Biochemist: This site on a putative bacterial DNA-binding protein mixes exposed hydrophobic side chains with charges of both signs. How does a small helical binder cover the former while accommodating the latter?

The target is: MPPSTVAALAQLGADLAVARLRRKESLKTWAKRMGISVPTLLRLEAGEPSVSLGVLATALWLIGRDQALATLATPKEDRGALELDVRQAEDLGRARVRATTRAKMKKAAMRQTQPEGEAGP

The starting binder, 71 residues long and our first template, is: SEEERRAMAEALMRAANEGKELGIFKEDDMKDVEVVVESFLRTGNLKNFIRQAKEVFKDALEEYEEEAAAA

The two are predicted to dock like this:
């Protein structure tokens, strides 16, 4: 993951912990309200990327901020970047088509060779 | 520094093991401490480590004291 994404998740997790603590809620009580384990809540508040999106959304819902999640990537809010994203998506689409074709060819070649060649020592 | 991270993680684990030997920490509390340690070793986020460690120990101690009072 990019370093800026790691930092953003860490900050979000810490802010969720602050929101819970301002409400004077223990890890145990809060985890129970969320329907998760305390270990999962600890991972969420540490910003661990492996935490499910559903857990994150539930945490935001508990503090009344789930609406913010729905608006994070609203196309209407970023018209300039929308034009750049359309151009970039077109370039990636062409690259992905070529990469997919190349991957299928590699897979076919590997299948022809690998199962018989993997009889290791 | 990485060596300082390991020393702090080991100190927390030692304190948690002592709490377990005294009967204050249960297996669930030990799991919680392990998560705190793993996150700290991975991220180096000292502020998060201190907050989570304090909270896990506080919750375990409060639960232990409530059980003792109820007995």
């Amino acid at each position: 993951m990019p370093p800026s994404t790691v930092a953003a998740l860490a900050q979000l997790g810490a802010d969720l912990a602050v929101a819970r603590l301002r409400r004077k809620e223990s890890l145990k009580t809060w985890a129970k309200r969320m329907g998760i384990s305390v270990p999962t809540l600890l991972r969420l508040e540490a910003g661990e990327p492996s935490v499910s999106l559903g857990v994150l959304a539930t945490a935001l819902w508990l503090i009344g901020r789930d609406q913010a999640l729905a608006t994070l990537a609203t196309p209407k809010e970023d018209r300039g970047a929308l034009e750049l994203d359309v151009r970039q998506a077109e370039d990636l689409g062409r690259a992905r088509v070529r990469a997919t074709t190349r991957a299928k060819m590699k897979k076919a070649a590997m299948r022809q060779t690998q199962p018989e060649g993997e009889a290791g020592p | 520094s990485e060596e300082e991270r390991r020393a702090m993680a080991e100190a927390l684990m030692r304190a948690a093991n002592e709490g377990k030997e005294l009967g204050i920490f249960k297996e669930d509390d030990m799991k919680d401490v392990e998560v705190v340690v793993e996150s700290f070793l991975r991220t180096g986020n000292l502020k998060n480590f201190i907050r989570q460690a304090k909270e896990v120990f506080k919750d375990a101690l409060e639960e232990y004291e409530e059980e003792a009072a109820a007995a």

Structural biologist: It lays its second and third helices across the site, surrounding target Leu42 and reaching for the charges nearby. All structures and binding effects here are computational predictions, not measurements.

Biochemist: Are the binder mutations Asn48Gln, Arg51Glu and Glu55Tyr, together in helix 3, harmful or helpful?

Structural biologist: Very harmful, the prediction says, with no reliable placement of the binder. In the template, Asn48 touches target Ala46, while Arg51 and Glu55 form salt bridges with target Glu45 and Arg20, respectively. Losing both pairings could be costly, though the mutations are not separated.

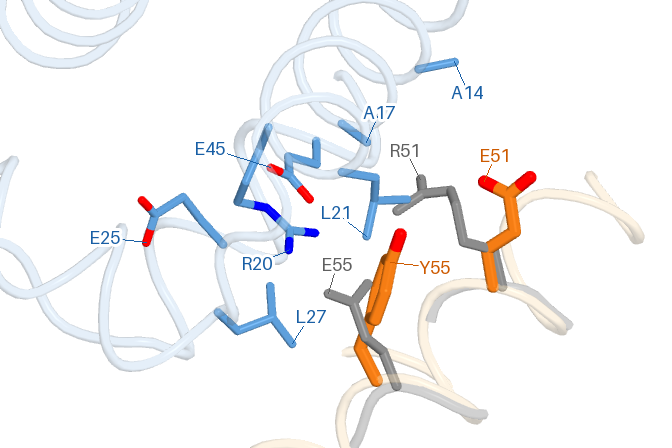
Arg51Glu and Glu55Tyr overlaid on the template's pose near target Arg20, Leu27 and Glu45, with old side chains gray, new ones orange and target residues blue. Each close-up shows one of several predicted models, with close polar atoms joined by dashes; a bond that most other predictions lack is treated as absent in the text.

Biochemist: Does Glu55His alone strengthen the binder's hold?

Structural biologist: No, predicted binding gets much weaker, and the pose becomes uncertain. Besides pairing with target Arg20, Glu55 rests against target Leu27. A mostly neutral histidine presumably cannot replace that carboxylate.

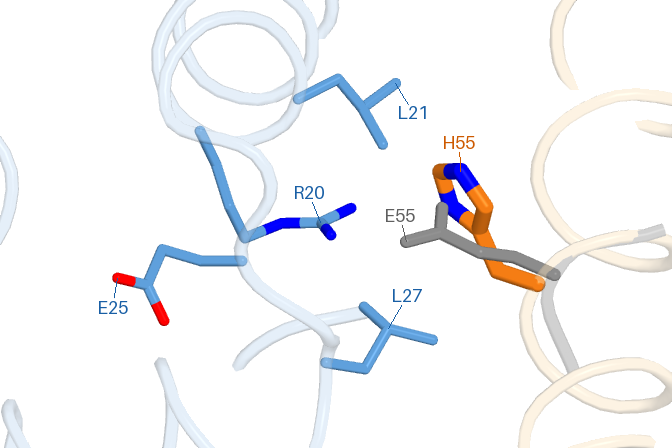
Glu55His overlaid on the template's pose, with target Arg20 and Leu27.

Biochemist: Would it bind better or worse after Glu63Leu, farther along helix 3?

Structural biologist: Far worse in the model, which finds no dependable complex. Glu63 forms a salt bridge with target Lys28, and leucine offers that charge no partner.

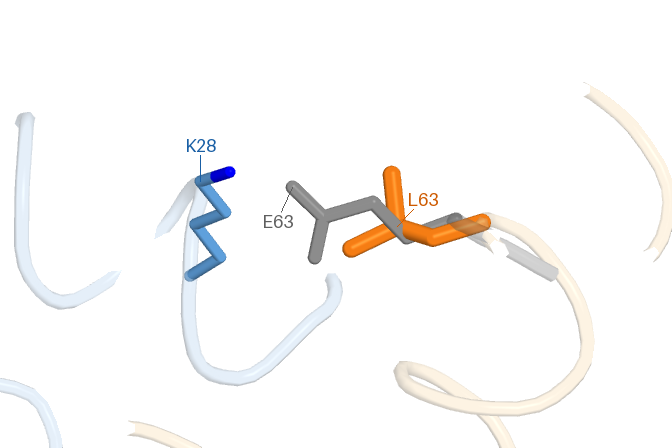
Glu63Leu overlaid on the template's pose, with target Lys28.

Biochemist: Is Val35Thr, in helix 2, harmful or helpful?

Structural biologist: It is predicted to be very harmful, leaving the docking unresolved. Val35 nestles among target Pro39, Leu42 and Arg43. Threonine has nearly the same shape, so burying its hydroxyl there is the likely cost.

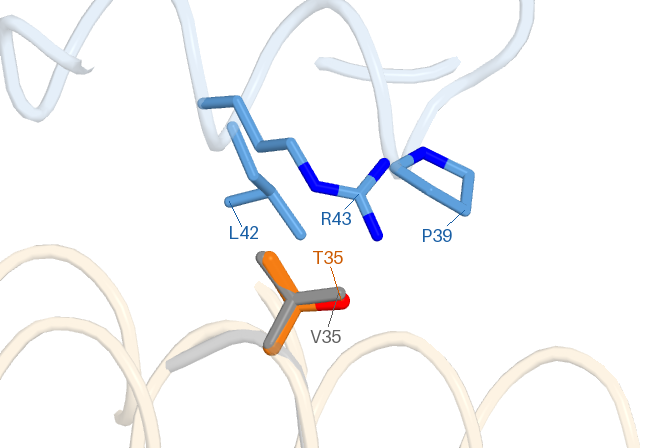
Val35Thr overlaid on the template's pose, with target Pro39, Leu42 and Arg43.

Biochemist: Do Arg51Pro, Gln52Asn and Glu63Lys together strengthen binding?

Structural biologist: No, computed binding falls sharply and no clear pose emerges. Gln52 lies against target Leu42 and hydrogen-bonds to its backbone, which asparagine may not reach. Proline could also disrupt helix 3, and lysine puts a like charge near target Lys28.

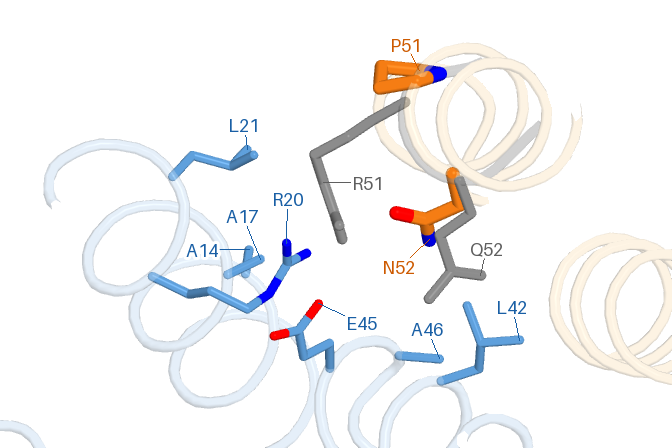
Arg51Pro and Gln52Asn overlaid on the template's pose, with target Ala17, Leu42 and Glu45.

Biochemist: Better or worse after Gln52Ala with Glu63Arg?

Structural biologist: Much worse, by prediction, again without a trustworthy pose. Alanine cannot make the side-chain hydrogen bond to target Leu42, and arginine should repel target Lys28. Either might be enough.

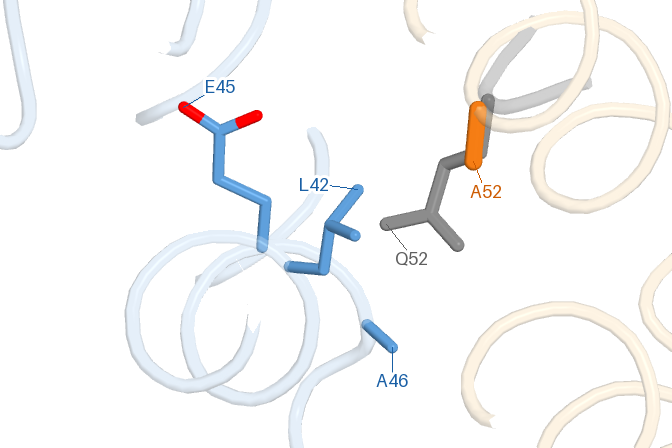
Gln52Ala overlaid on the template's pose, with target Leu42, Glu45 and Ala46.

Biochemist: Is combining Arg42Lys, Asn48Arg and Glu55Ser harmful or helpful?

Structural biologist: Severely harmful in the calculation, which cannot settle on a complex. Binder Arg42, in helix 2, pairs with target Glu48, and lysine at least keeps its charge. Arginine adds bulk beside target Ala46, and serine gives up the charge facing target Arg20. I cannot divide the blame.

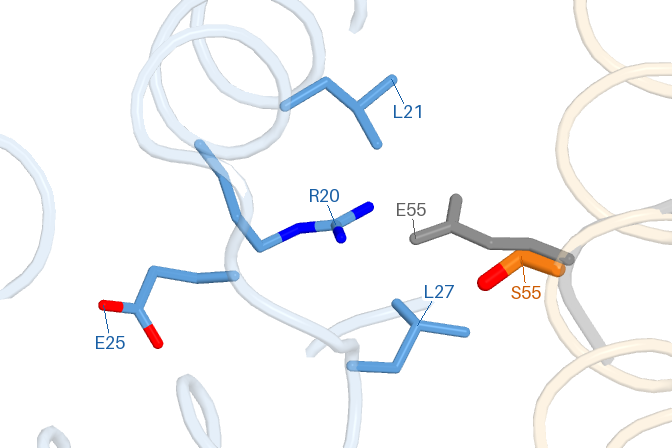
Glu55Ser overlaid on the template's pose, with target Arg20 and Leu27.

Biochemist: Does Arg42Lys with Arg51Glu strengthen the hold?

Structural biologist: No, expected binding is far weaker, and the arrangement is uncertain. Both arginines pair with target glutamates. Glu51 would face target Glu45 with the same charge, a plausible cause, though the lysine may contribute. The starting design is still the template.

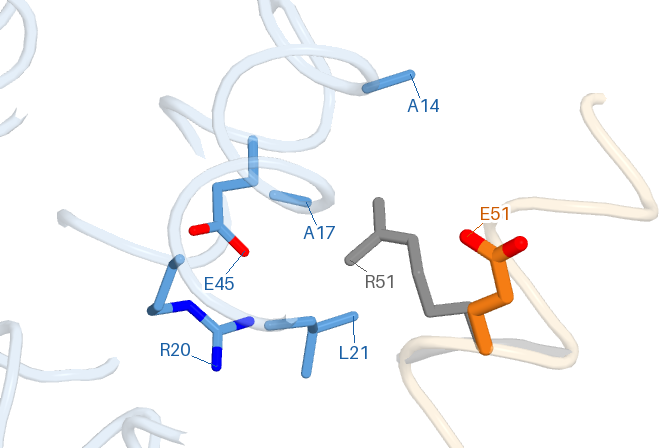
Arg51Glu overlaid on the template's pose, with target Ala17, Arg20 and Glu45.

Biochemist: Would it bind better or worse after Glu63Asp?

Structural biologist: Far better, according to the prediction, and this becomes the template. Both acids form a salt bridge with target Lys28, so the contacts alone do not explain the gain. Perhaps the shorter side chain holds the charge in a better position.

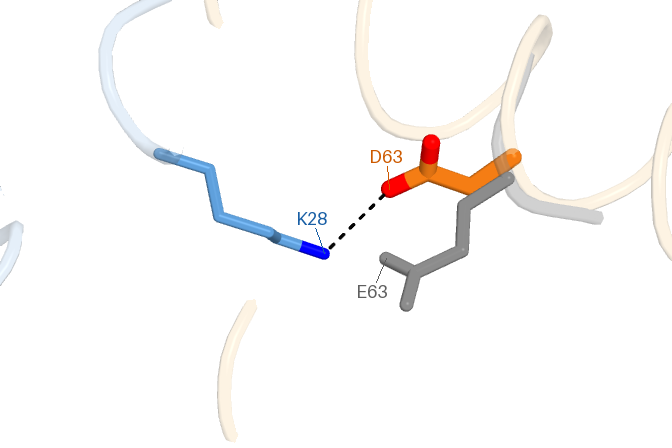
Glu63Asp with target Lys28.

Biochemist: Is Lys58Ser, in helix 3, harmful or helpful?

Structural biologist: Neither, apparently: predicted binding is about the same, and the template stays. Neither side chain has a lasting contact with the target. Binder Arg51 loses touch with target Ala17, at no evident cost.

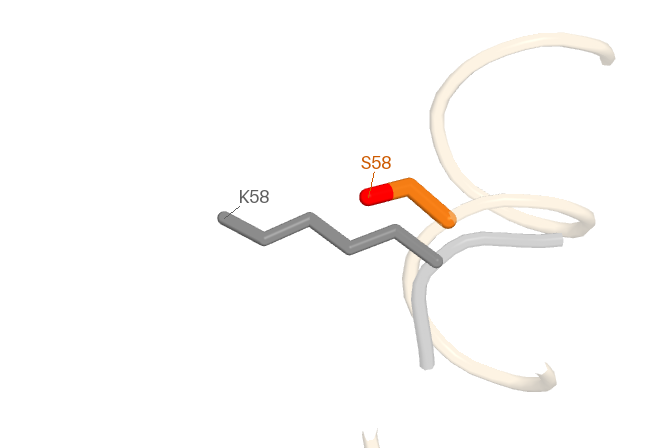
Lys58Ser, with no target residue close enough to draw.

Biochemist: Does Glu55Lys strengthen binding?

Structural biologist: No, modelled binding is much weaker, with no convincing pose. Lysine might suit nearby target Glu45, but it turns attraction to target Arg20 into repulsion. Every replacement of Glu55 so far removes its negative charge, which suggests that this pairing matters.

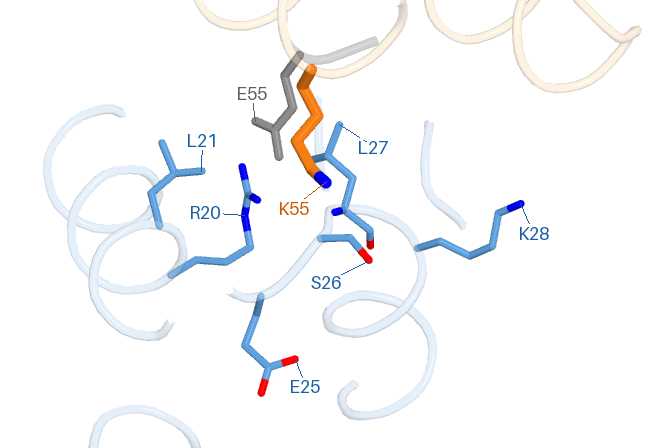
Glu55Lys overlaid on the template's pose, with target Arg20, Leu27 and Lys28.

Biochemist: Better or worse after Asp32Glu with Gln52Met?

Structural biologist: Far worse in the prediction, and the binder's position is unclear. Asp32, in helix 2, sits against target Val38 and Leu42, where glutamate may be too long. Methionine cannot supply Gln52's hydrogen bond to the target backbone. The step does not distinguish these possibilities.

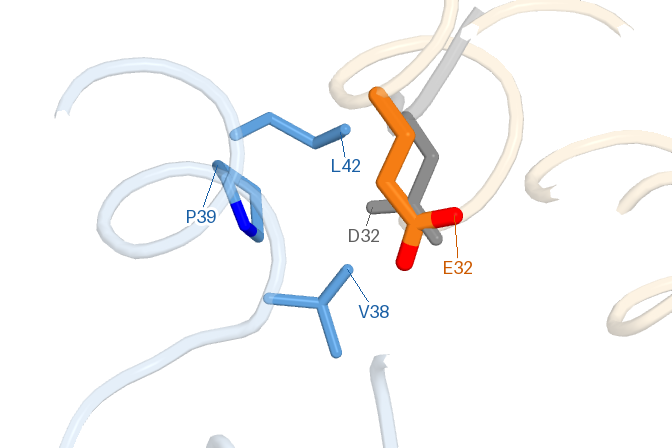
Asp32Glu with target Val38, Pro39 and Leu42.

Biochemist: Are Ser39Ile, Phe57Met and Asp59Glu together harmful or helpful?

Structural biologist: Helpful, by prediction, and all three enter the template. In helix 2, Ser39's hydrogen bond to target Glu48 gives way to isoleucine lying against target Arg43, Ala46 and Glu48. In helix 3, Asp59 only grazes target Ser26 and Leu27, whereas the longer Glu59 rests on both and hydrogen-bonds to the backbone of target Leu27 and Lys28. Position 57 has no lasting target contact either way.

The binder also repositions, its Asp29 and Glu38 gaining salt bridges to target Lys28 and Arg43, respectively. Broader contact probably helps, but no single mutation can claim the gain.

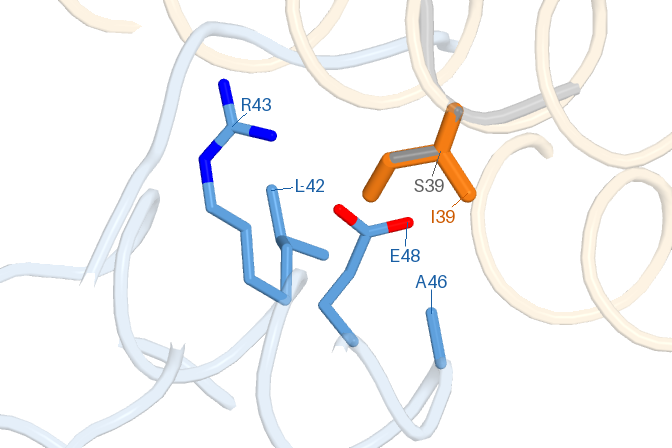
Ser39Ile, with the old binder overlaid on the new pose, beside target Arg43, Ala46 and Glu48.

Biochemist: Does Glu2Met with Asp32Asn strengthen the hold?

Structural biologist: Yes, it strengthens predicted binding, and both carry forward. Position 2, in helix 1, stays clear of the target, and Asn32 touches target Val38 and Leu42 as aspartate does. The binder moves again, and its Asp29 loses the pairing with target Lys28. A neutral amide may suit that hydrophobic surface better, but the contacts do not establish the cause.

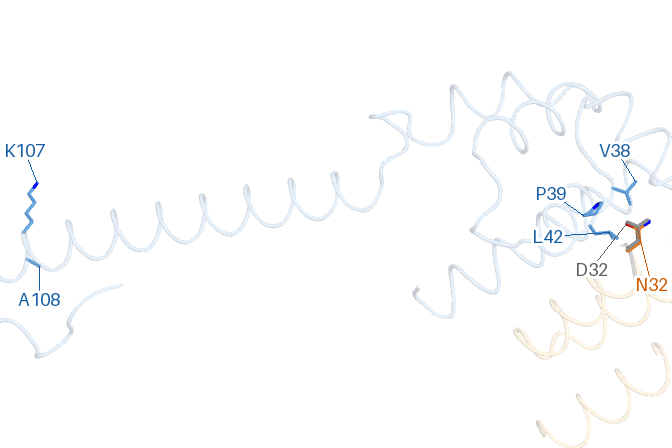
Asp32Asn with target Val38, Pro39 and Leu42.

Biochemist: Would it bind better or worse after Val35Phe?

Structural biologist: Worse, the model indicates. Of valine's partners, phenylalanine keeps only target Pro39. Binder Asn32 loses target Leu42, and binder Glu38 loses its salt bridge. New contacts from binder Ile39 to target Leu42 and binder Arg51 to target Ala14 do not compensate. Taken with threonine, this suggests a spot that needs something both compact and nonpolar.

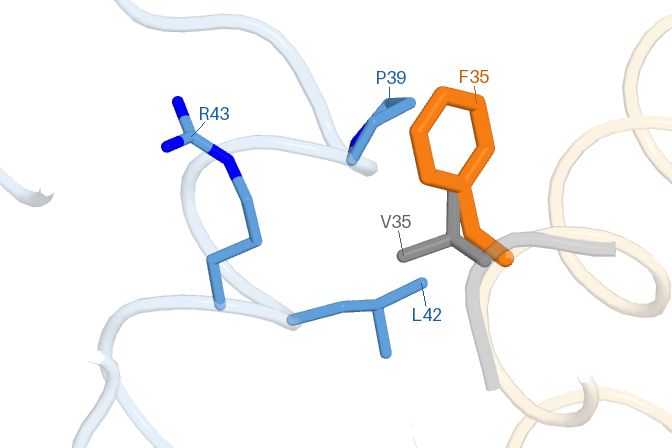
Val35Phe with target Pro39, Leu42 and Arg43.

Biochemist: Are Asn48Met, Glu59Asp and Asp63Tyr together harmful or helpful?

Structural biologist: Harmful, as computed, so the template stays. Met48 still touches target Ala46. Asp59 keeps the backbone hydrogen bonds but trades its packing against target Ser26 and Leu27 for Lys28. Tyr63 merely brushes that lysine, and the lost salt bridge is a likely cost, though not isolated. Elsewhere, binder Ile39 exchanges target Glu48 for Leu42, Asn32 loses that leucine, and Arg51 loses a hydrogen bond to the backbone of target Glu45.

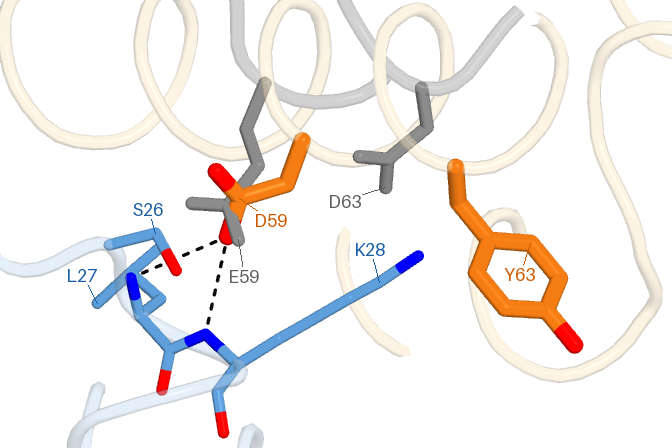
Glu59Asp and Asp63Tyr with target Ser26, Leu27 and Lys28.

Biochemist: Does Asn32Thr with Val56Ile strengthen binding?

Structural biologist: No, predicted binding gets weaker, and neither is kept. Thr32 retains target Leu42 but loses Val38. In helix 3, Val56 rests against target Leu42, whereas Ile56 only skims target Leu27. Both changes seem to leave the hydrophobic patch less well covered.

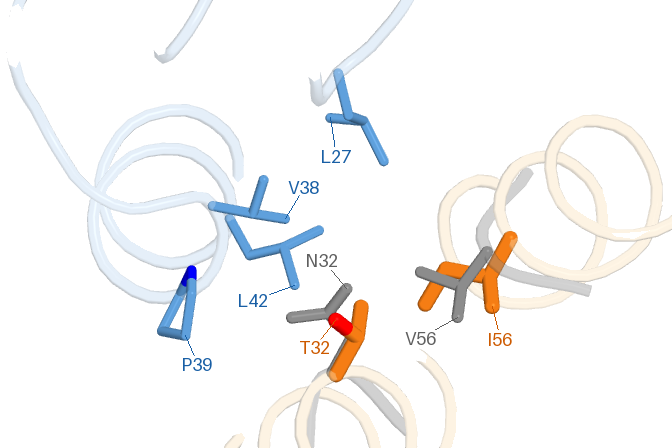
Asn32Thr and Val56Ile with target Leu27, Val38 and Leu42.

Biochemist: Better or worse after Arg51His?

Structural biologist: Neither, it should be similar by prediction, and the template keeps arginine. Arg51 lies against target Ala17 and hydrogen-bonds to the backbone of target Glu45, while histidine only lightly contacts target Ala17 and Leu21. Those arginine contacts appear dispensable here, so the earlier losses with glutamate or proline may reflect repulsion, helix disruption or the accompanying mutations.

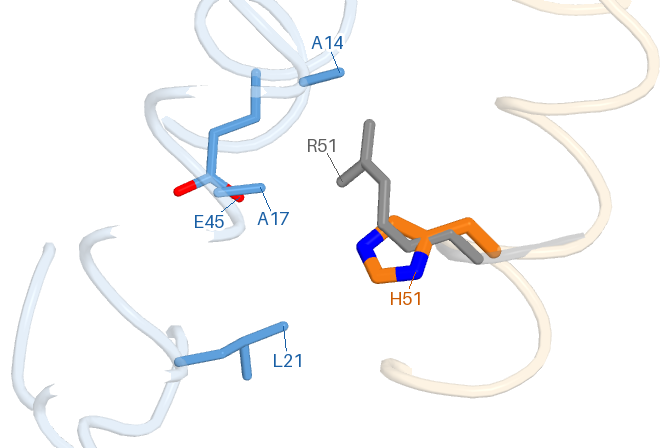
Arg51His with target Ala17, Leu21 and Glu45.

Biochemist: Which design comes out best overall?

Structural biologist: The one carrying Glu2Met, Asp32Asn, Ser39Ile, Phe57Met, Asp59Glu and Glu63Asp. It has a confidently modelled interface and far better predicted binding than the start.

Its sequence is: SMEERRAMAEALMRAANEGKELGIFKEDDMKNVEVVVEIFLRTGNLKNFIRQAKEVMKEALEDYEEEAAAA

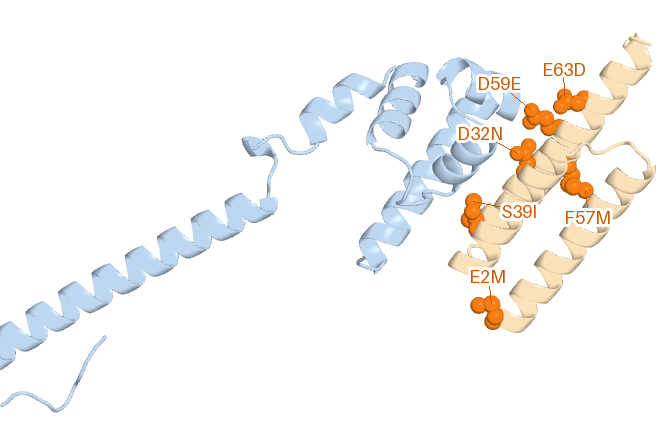
The whole final complex, with the target pale blue, the binder pale orange and side chains that differ from the start as orange spheres.

Biochemist: So what does this target want from a binder?

Structural biologist: The predictions favor a close fit around target Leu42, made by binder Asn32, Val35, Val36, Gln52 and Val56, with a compact nonpolar side chain at 35 and the glutamine bonding to the target backbone. They also favor Ile39 against target Ala46 and Glu59 along the target loop at Ser26, although these two arrive together and, like Asn32, are never assessed alone.

Around that core, they favor matched charges: binder Glu55 for target Arg20 and an acid at binder position 63, preferably aspartate, for target Lys28. Binder Glu38 and Arg42 add pairings with target Arg43 and Glu48. Binder positions 51 and 58 tolerate histidine and serine, respectively. The changes to avoid, by these predictions, are removing or reversing the charge at 55 or 63, putting a hydroxyl or a bulky ring at 35 and, less certainly, replacing Gln52.